# A nanobody against heat shock protein HspQ

Target, HspQ from Alphaproteobacteria: MSGKSAKYTVGQLVHNTLLGYRGVVVDVDAHFRVGRAMNAPETRGGVSSCPWYHVLVDGSADLSYVSERNLEPDAEGGPIRHPDVDKYFERLNAGGYVPRRGQVN

Starting binder, a nanobody (VHH): QVQLQESGGGLVQAGGSLRLSCAASGNTSRVYFMGWYRQAPGKEREFVAGIIGGETDYADSVKGRFTISRDNAKNTVYLQMNSLKPEDTAVYYCAAGPDPLRIAYWGQGTQVTVSS

Backbone model:
Amino acid sequence: MSGKSAKYTVGQLVHNTLLGYRGVVVDVDAHFRVGRAMNAPETRGGVSSCPWYHVLVDGSADLSYVSERNLEPDAEGGPIRHPDVDKYFERLNAGGYVPRRGQVN
Amino acid sequence: QVQLQESGGGLVQAGGSLRLSCAASGNTSRVYFMGWYRQAPGKEREFVAGIIGGETDYADSVKGRFTISRDNAKNTVYLQMNSLKPEDTAVYYCAAGPDPLRIAYWGQGTQVTVSS
């Protein structure tokens, strides 16, 4: 394993242990990065010690940005109620949401 | 019910420094993220700096010149702005919420004007 290794992947169901929500991962950053353009290159060797995740929050229209330290795999299961799920994913199966072709970079 | 109060703005010559402060009051128990955004005339509001759980990030245009810090006991965030440029002229807004993409509270803003 080289470089940083993210515990969670796009389409995975997760639970935020700090804020207490379920969601689905739609993007992963190697480091904490709030004001970046999508896919902007890293400008320094990380100011963050862990990956950060973009998560569609169940039961809302919200996108959340959360540290790996505050996530765990979702124990509950079941679909995420979010208007943008269909923009990112084509279906839910036992392993999580399946990204649409051309949505995963 | 969180109120954010900015202070420290003003007029400064290029190359100078300013320190902005933002104090959060009210029910701050879920204010995990605090940060600074700015808006210049005719432009959209843009991220400047943010802090959550001791981790920080900066816009590329201010990195190395600006430093964000937070005093959790006072629920106050600071922005030390060094080597100021005319391009830094803007209204600076304090922002707060449960995470960096879910800003629930905004301050009224403080003007920073950098003369050449």
């Amino acid at each position: 394993m080289s470089g940083k290794s993210a515990k969670y992947t796009v389409g995975q169901l997760v639970h935020n242990t700090l804020l207490g929500y379920r969601g689905v991962v739609v993007d992963v950053d190697a480091h904490f990065r709030v004001g970046r353009a999508m896919n902007a290159p890293e400008t320094r060797g990380g100011v963050s010690s862990c990956p950060w995740y973009h998560v569609l929050v169940d039961g809302s229209a919200d996108l959340s940005y959360v540290s790996e330290r505050n996530l765990e795999p979702d124990a509950e299961g079941g679909p995420i109620r979010h208007p943008d799920v269909d923009k990112y994913f084509e279906r839910l199966n036992a392993g999580g949401y399946v990204p649409r072709r051309g949505q995963v970079n | 019910q969180v109120q954010l109060q900015e202070s420290g703005g003003g007029l400064v010559q290029a190359g100078g420094s300013l320190r902005l402060s933002c104090a959060a009051s009210g029910n701050t128990s879920r204010v995990y993220f605090m940060g600074w955004y700015r808006q210049a005339p005719g432009k959209e509001r843009e991220f400047v700096a943010g802090i959550i759980g001791g981790e920080t990030d900066y816009a590329d245009s201010v990195k190395g010149r600006f430093t964000i810090s937070r005093d959790n006991a006072k629920n106050t965030v600071y922005l030390q702005m060094n080597s100021l440029k005319p391009e830094d002229t803007a209204v600076y807004y304090c922002a707060a919420g449960p995470d960096p993409l879910r800003i629930a509270y905004w301050g009224q803003g403080t003007q920073v004007t950098v003369s050449s």

The site combines strands carrying target Trp52, Leu63, Ser64 and Tyr65 with loops carrying Leu19, Phe32, Val34, Ser48 and Arg69. Numbering is sequential along each chain, with no antibody scheme applied.

None of these binders has been made or tested, and all structures and binding effects are predictions. Each design makes substitutions in the reference, the best binder so far, which changes only when a design outperforms it.

## CDR3 and CDR2 against the strands

Problem: Briefly, what does p.Leu101Ile in CDR3 do to binding?

Solution: It is predicted to impair it greatly. Binder Leu101 rests on target Leu63 and Tyr65, whereas the variant cannot be placed reliably. Isoleucine is equally hydrophobic but branches nearer the backbone, so shape may matter here.

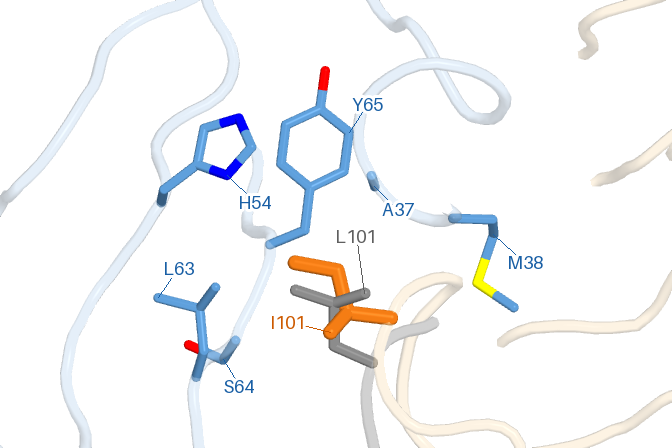
p.Leu101Ile near target Leu63 and Tyr65, with the old side chain gray, the new one orange and target residues blue. Dashes in these pictures mark polar contacts in a single prediction; the text goes by what most predictions agree on, which may be fewer bonds.

Problem: Does p.Ile52Met + p.Glu55Asp in CDR2 make the binder stickier?

Solution: Yes, it is predicted to be stickier, and becomes the reference. Binder Met52 lies against target Phe32 and Trp52, as isoleucine does. The shorter Asp55 keeps glutamate's hydrogen bonds to target Ser48 and Trp52 and its salt bridge to Arg69, and adds bonds to Ser49. Binder Thr56 gains a backbone bond to target Val47. The loop seems better seated, though neither substitution can be credited alone.

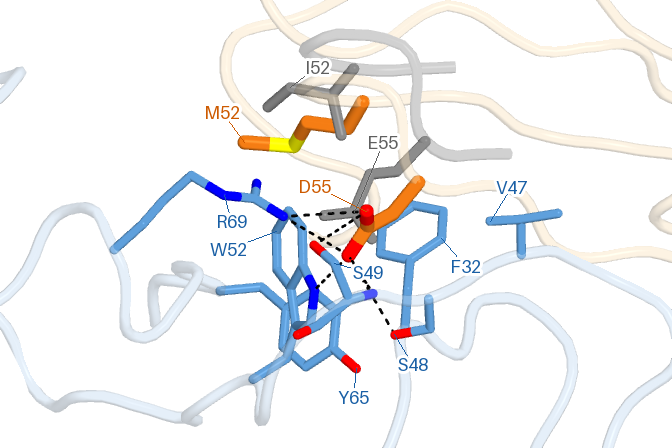
p.Ile52Met + p.Glu55Asp with target Phe32, Ser48, Ser49, Trp52 and Arg69.

Problem: Is the p.Asp99Asn variant, altered in CDR3, predicted to bind worse?

Solution: Yes, far worse, by prediction. Binder Asp99 hydrogen-bonds to target Ser64 and the Tyr65 backbone, while Asn99 bonds to the Leu63 backbone instead. Binder Asp55 also loses its bond to target Trp52. The amide replaces an accepting oxygen with a donor group, which may explain the change of partners.

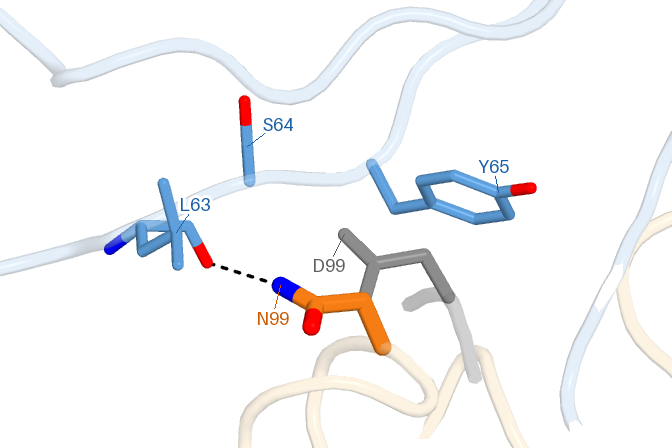
p.Asp99Asn beside target Leu63, Ser64 and Tyr65.

Problem: Compare p.Arg102Asn in CDR3 with the reference: which is predicted to bind more tightly?

Solution: The variant is, and it takes over as the reference. Binder Arg102 forms a salt bridge with target Asp62 and a hydrogen bond with Ser64. Asn102 trades both for a bond to the Leu63 backbone. Elsewhere, binder Asp57 and Tyr58 pick up target Arg36. A short polar group may suit this strand better than a long, flexible charged one.

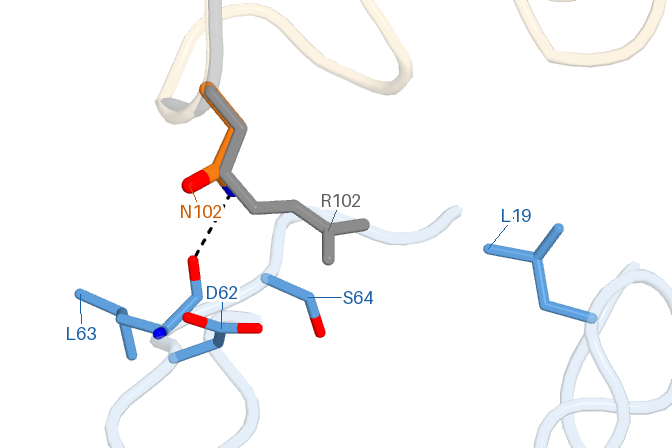
p.Arg102Asn with target Asp62, Leu63 and Ser64.

## Around target Phe32 and Tyr65

Problem: Is p.Phe33Arg + p.Leu101Phe, in CDR1 and CDR3, predicted to bind less well than the reference?

Solution: Yes, much weaker binding is predicted. Binder Phe33 normally meets target Phe32, and Leu101 meets target Leu63 and Tyr65, but no dependable pose emerges for the variant. Either a charge beside the first patch or a bulky ring in the second could be responsible.

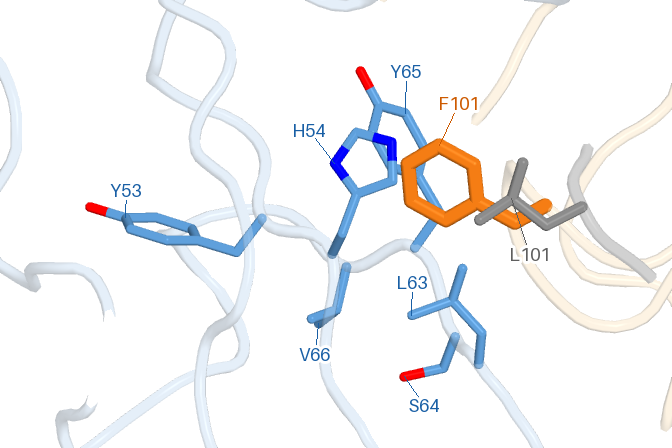
p.Leu101Phe, overlaid on the earlier pose, with target His54, Leu63 and Tyr65.

Problem: In short, how does p.Asp99Ser affect binding?

Solution: Predicted binding falls sharply. Binder Asp99 sits against target Ser64 and Tyr65, bonding to the latter's backbone, while serine leaves the pose uncertain. A short, neutral hydroxyl apparently cannot stand in for the carboxylate.

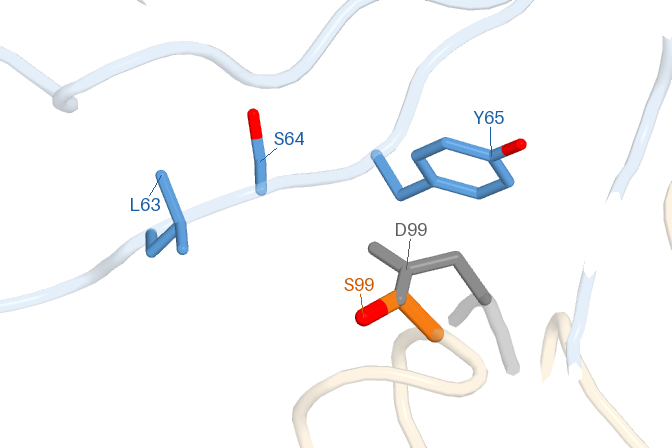
p.Asp99Ser beside target Ser64 and Tyr65.

Problem: Does p.Asp55Glu + p.Asp57Asn in CDR2 give a stickier binder?

Solution: No, it is modelled as far less sticky. The binder shifts, and Glu55 keeps the bridge to target Arg69 but trades bonds with Ser48, Ser49 and Trp52 for one with Ser67. Neutral binder Asn57 loses aspartate's links to target Arg36 and the Val34 backbone. Extra length and lost charge could both contribute.

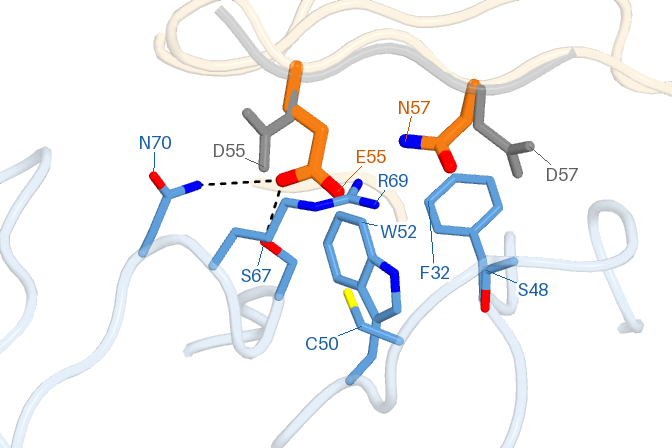
p.Asp55Glu + p.Asp57Asn with target Phe32, Ser48, Trp52, Ser67 and Arg69, the old binder overlaid on the new pose.

Problem: Is p.Phe33Met + p.Leu101Ile expected to bind the target worse?

Solution: Yes, the prediction is worse. Binder Met33 touches target Val34 in place of Phe32. This time Ile101 has a defined position, retaining target Leu63 and Tyr65 and adding Ser64, so its contacts show no obvious defect. Losing the ring at binder position 33 may matter, but the two effects cannot be separated.

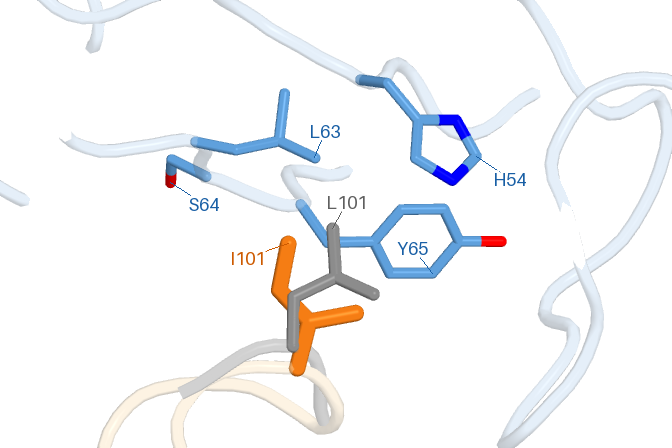
p.Leu101Ile with target His54, Leu63, Ser64 and Tyr65.

Problem: Which is computed to bind more tightly, p.Phe33Ile + p.Asp55Glu or the reference?

Solution: The reference, by a wide predicted margin. Binder Ile33 only grazes target Phe32 and Val34. Glu55 still pairs with target Arg69 but loses the bonds to Ser48, Ser49 and Trp52. The pose moves, and binder Tyr32 leaves target Leu18 and Leu19. Preserving charge and hydrophobicity seems insufficient when the shapes change.

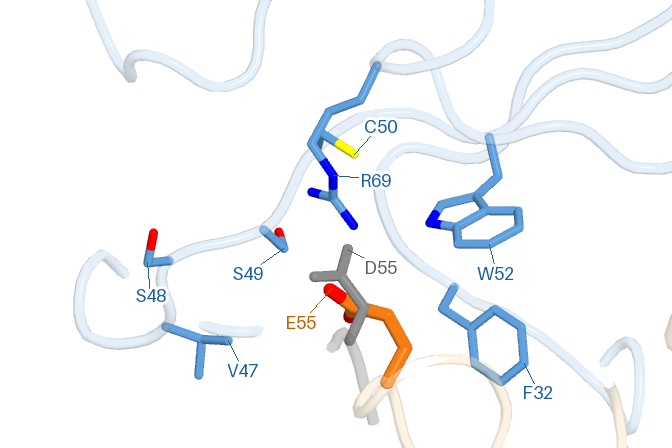
p.Asp55Glu with target Ser48, Ser49, Trp52 and Arg69.

Problem: Is p.Gly50Gln + p.Asp57Gly in CDR2 expected to bind less well?

Solution: Yes, far weaker binding is predicted, and no reliable complex is obtained. Binder Gly50 just brushes target Phe32, so glutamine may crowd that ring. Glycine at 57 removes the side chain that engages target Phe32, Arg36 and the Val34 backbone. Either could be enough.

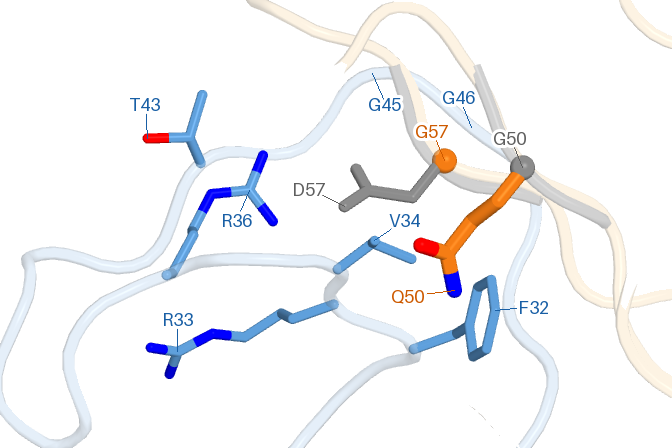
p.Gly50Gln + p.Asp57Gly, overlaid on the earlier pose, with target Phe32, Val34 and Arg36.

## The CDR1 and CDR2 face

Problem: Briefly, what is the effect of p.Arg30Lys + p.Asp55Leu on binding?

Solution: A large loss is predicted. Binder Arg30, in CDR1, hardly reaches target Leu19, and Lys30 has no consistent partner. Leu55 still covers target Phe32 and Trp52 but cannot make aspartate's hydrogen bonds or salt bridge, and the pose shifts. That polar loss is the likelier cause, though it is not isolated.

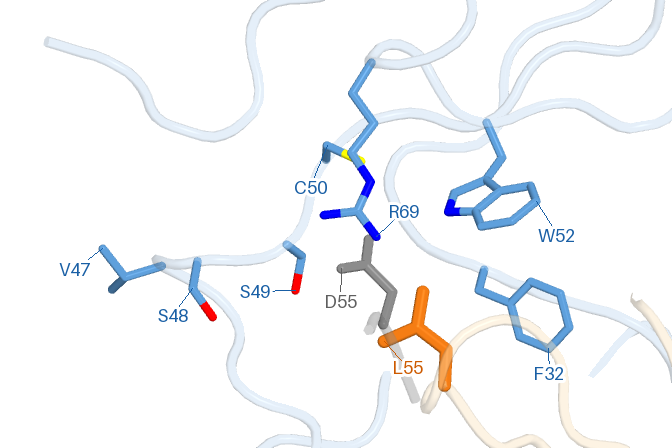
p.Asp55Leu with target Phe32, Ser48, Trp52 and Arg69.

Problem: Does p.Phe33Tyr make the binder stickier?

Solution: No, it is computed to be about equally sticky, and the reference stays. Binder Tyr33 preserves the contact with target Phe32 and also reaches Val34. The hydroxyl appears tolerated, but finds no hydrogen-bond partner on the target.

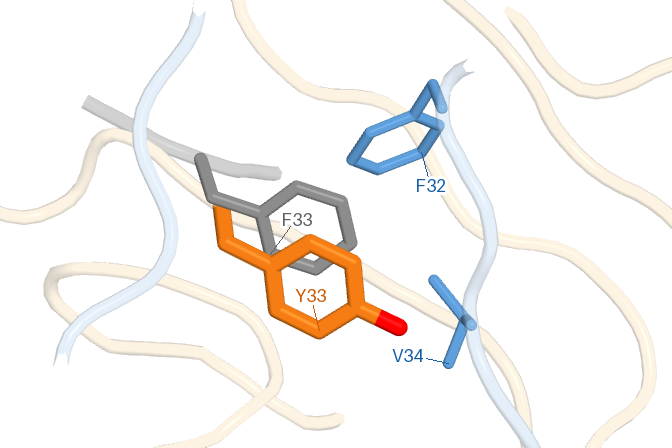
p.Phe33Tyr with target Phe32 and Val34.

Problem: Is p.Gly53Phe + p.Asp55Lys in CDR2 expected to bind worse?

Solution: Yes, it is predicted to. Binder Gly53's backbone bond to target Arg69 gives way to contact between Phe53 and target Leu18. Lys55 stays against target Phe32 and Trp52 but forfeits aspartate's polar links, and the pose moves. A positive charge probably sits poorly near target Arg69. The contacts do not explain why this loss is milder than with the glutamate variants.

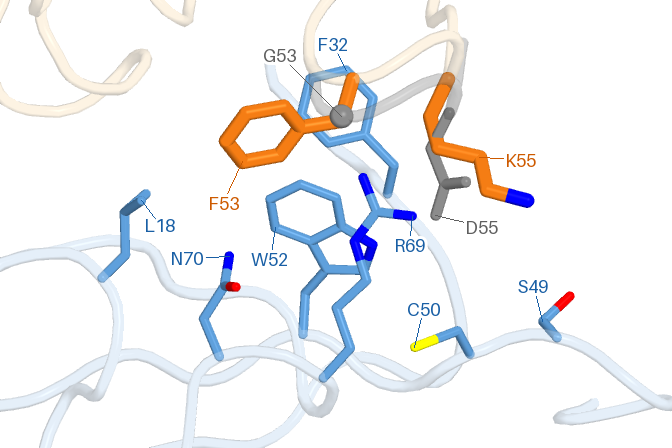
p.Gly53Phe + p.Asp55Lys with target Leu18, Phe32, Trp52 and Arg69.

## The Tyr65 and Trp52 patches

Problem: Set p.Asp99Pro beside the reference: which is modelled as the tighter binder?

Solution: The reference is predicted to be far tighter, and the variant has no trustworthy pose. Proline cannot reproduce binder Asp99's side-chain bond to the target Tyr65 backbone, and may distort CDR3 next to Pro98 and Pro100. Together with asparagine and serine, it points to a need for the carboxylate.

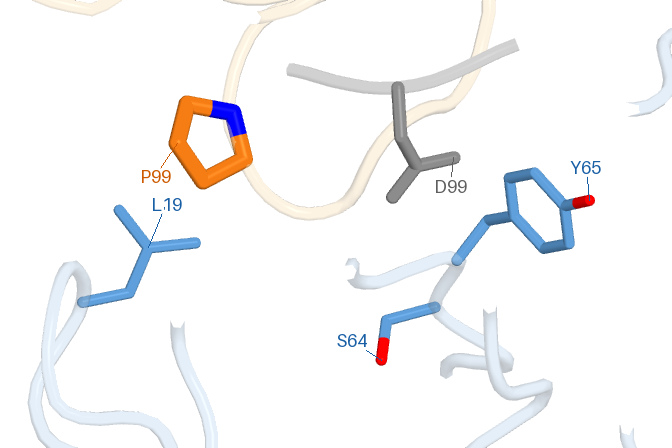
p.Asp99Pro, overlaid on the earlier pose, with target Ser64 and Tyr65.

Problem: Is weaker binding predicted for p.Met52Ile + p.Asp55Glu?

Solution: Yes, much weaker binding is predicted on restoring the original pair. Binder Ile52 touches target Phe32 and Trp52 just as methionine does. Glu55 keeps target Trp52 and Arg69 but loses Ser48 and Ser49, and binder Thr56 lets go of the target Val47 backbone. This again suggests that the shorter acid seats the loop, although position 52 may contribute.

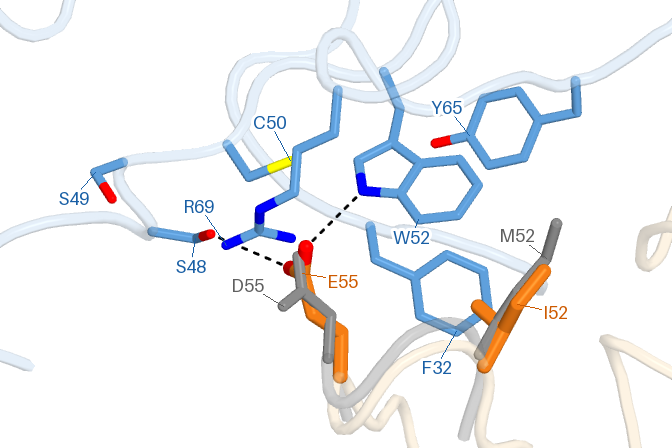
p.Met52Ile + p.Asp55Glu with target Phe32, Ser48, Ser49, Trp52 and Arg69.

Problem: In brief, what does p.Phe33Tyr + p.Gly53Glu do to binding?

Solution: It is predicted to improve it, giving a new reference. Binder Tyr33 again spans target Phe32 and Val34. In place of glycine's backbone bond to target Arg69, Glu53 forms a salt bridge with it, hydrogen-bonds to Ser67 and Asn70, and lies against Trp52. Since p.Phe33Tyr alone changes little, the gain probably comes from glutamate reaching this polar cluster.

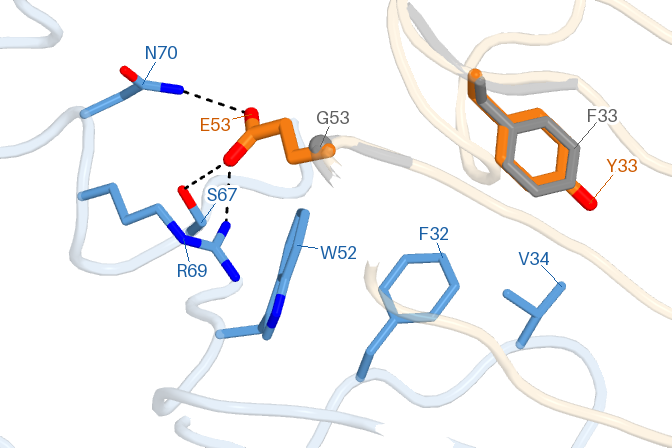
p.Phe33Tyr + p.Gly53Glu with target Phe32, Val34, Trp52, Ser67, Arg69 and Asn70.

## What the target wants

The best design carries p.Phe33Tyr + p.Ile52Met + p.Gly53Glu + p.Glu55Asp + p.Arg102Asn. It has a confidently modelled interface and is predicted to bind far better than the starting nanobody.

Its sequence: QVQLQESGGGLVQAGGSLRLSCAASGNTSRVYYMGWYRQAPGKEREFVAGIMEGDTDYADSVKGRFTISRDNAKNTVYLQMNSLKPEDTAVYYCAAGPDPLNIAYWGQGTQVTVSS

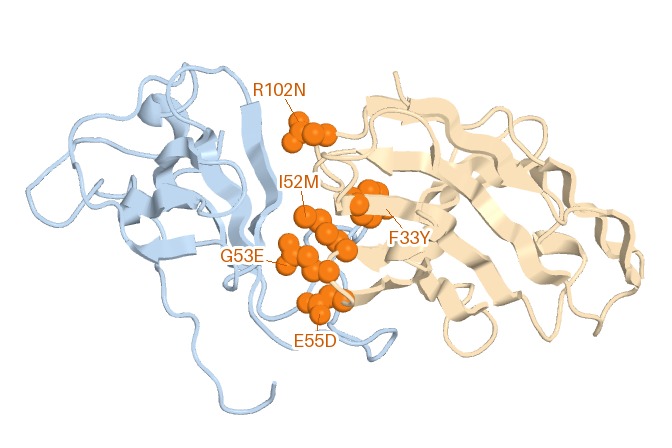
The whole final complex, with the target pale blue, the binder pale orange and side chains that differ from the start as orange spheres.

In CDR2, the predictions favor two acids facing target Arg69: binder Glu53, reaching target Ser67 and Asn70, and the shorter Asp55, bonding to target Ser48 and Trp52. They also favor binder Met52 against target Phe32 and Trp52, Asp57 at the target Val34 backbone, and an aromatic ring at binder position 33. Most of this evidence comes from paired substitutions, so individual roles are inferred.

In CDR3, they favor binder Asp99 at the target Tyr65 backbone, Leu101 on target Leu63 and Tyr65, and a small polar Asn102 at the target Leu63 backbone. Binder Pro100 and Tyr32, never varied, supply further hydrophobic contact.

The predictions argue against replacing binder Asp99 or Leu101, even with close relatives. They also disfavor designs that lengthen Asp55 or remove its charge, neutralize Asp57, or lose the ring at 33. This site appears to want side chains of the right length and shape as well as the right chemistry.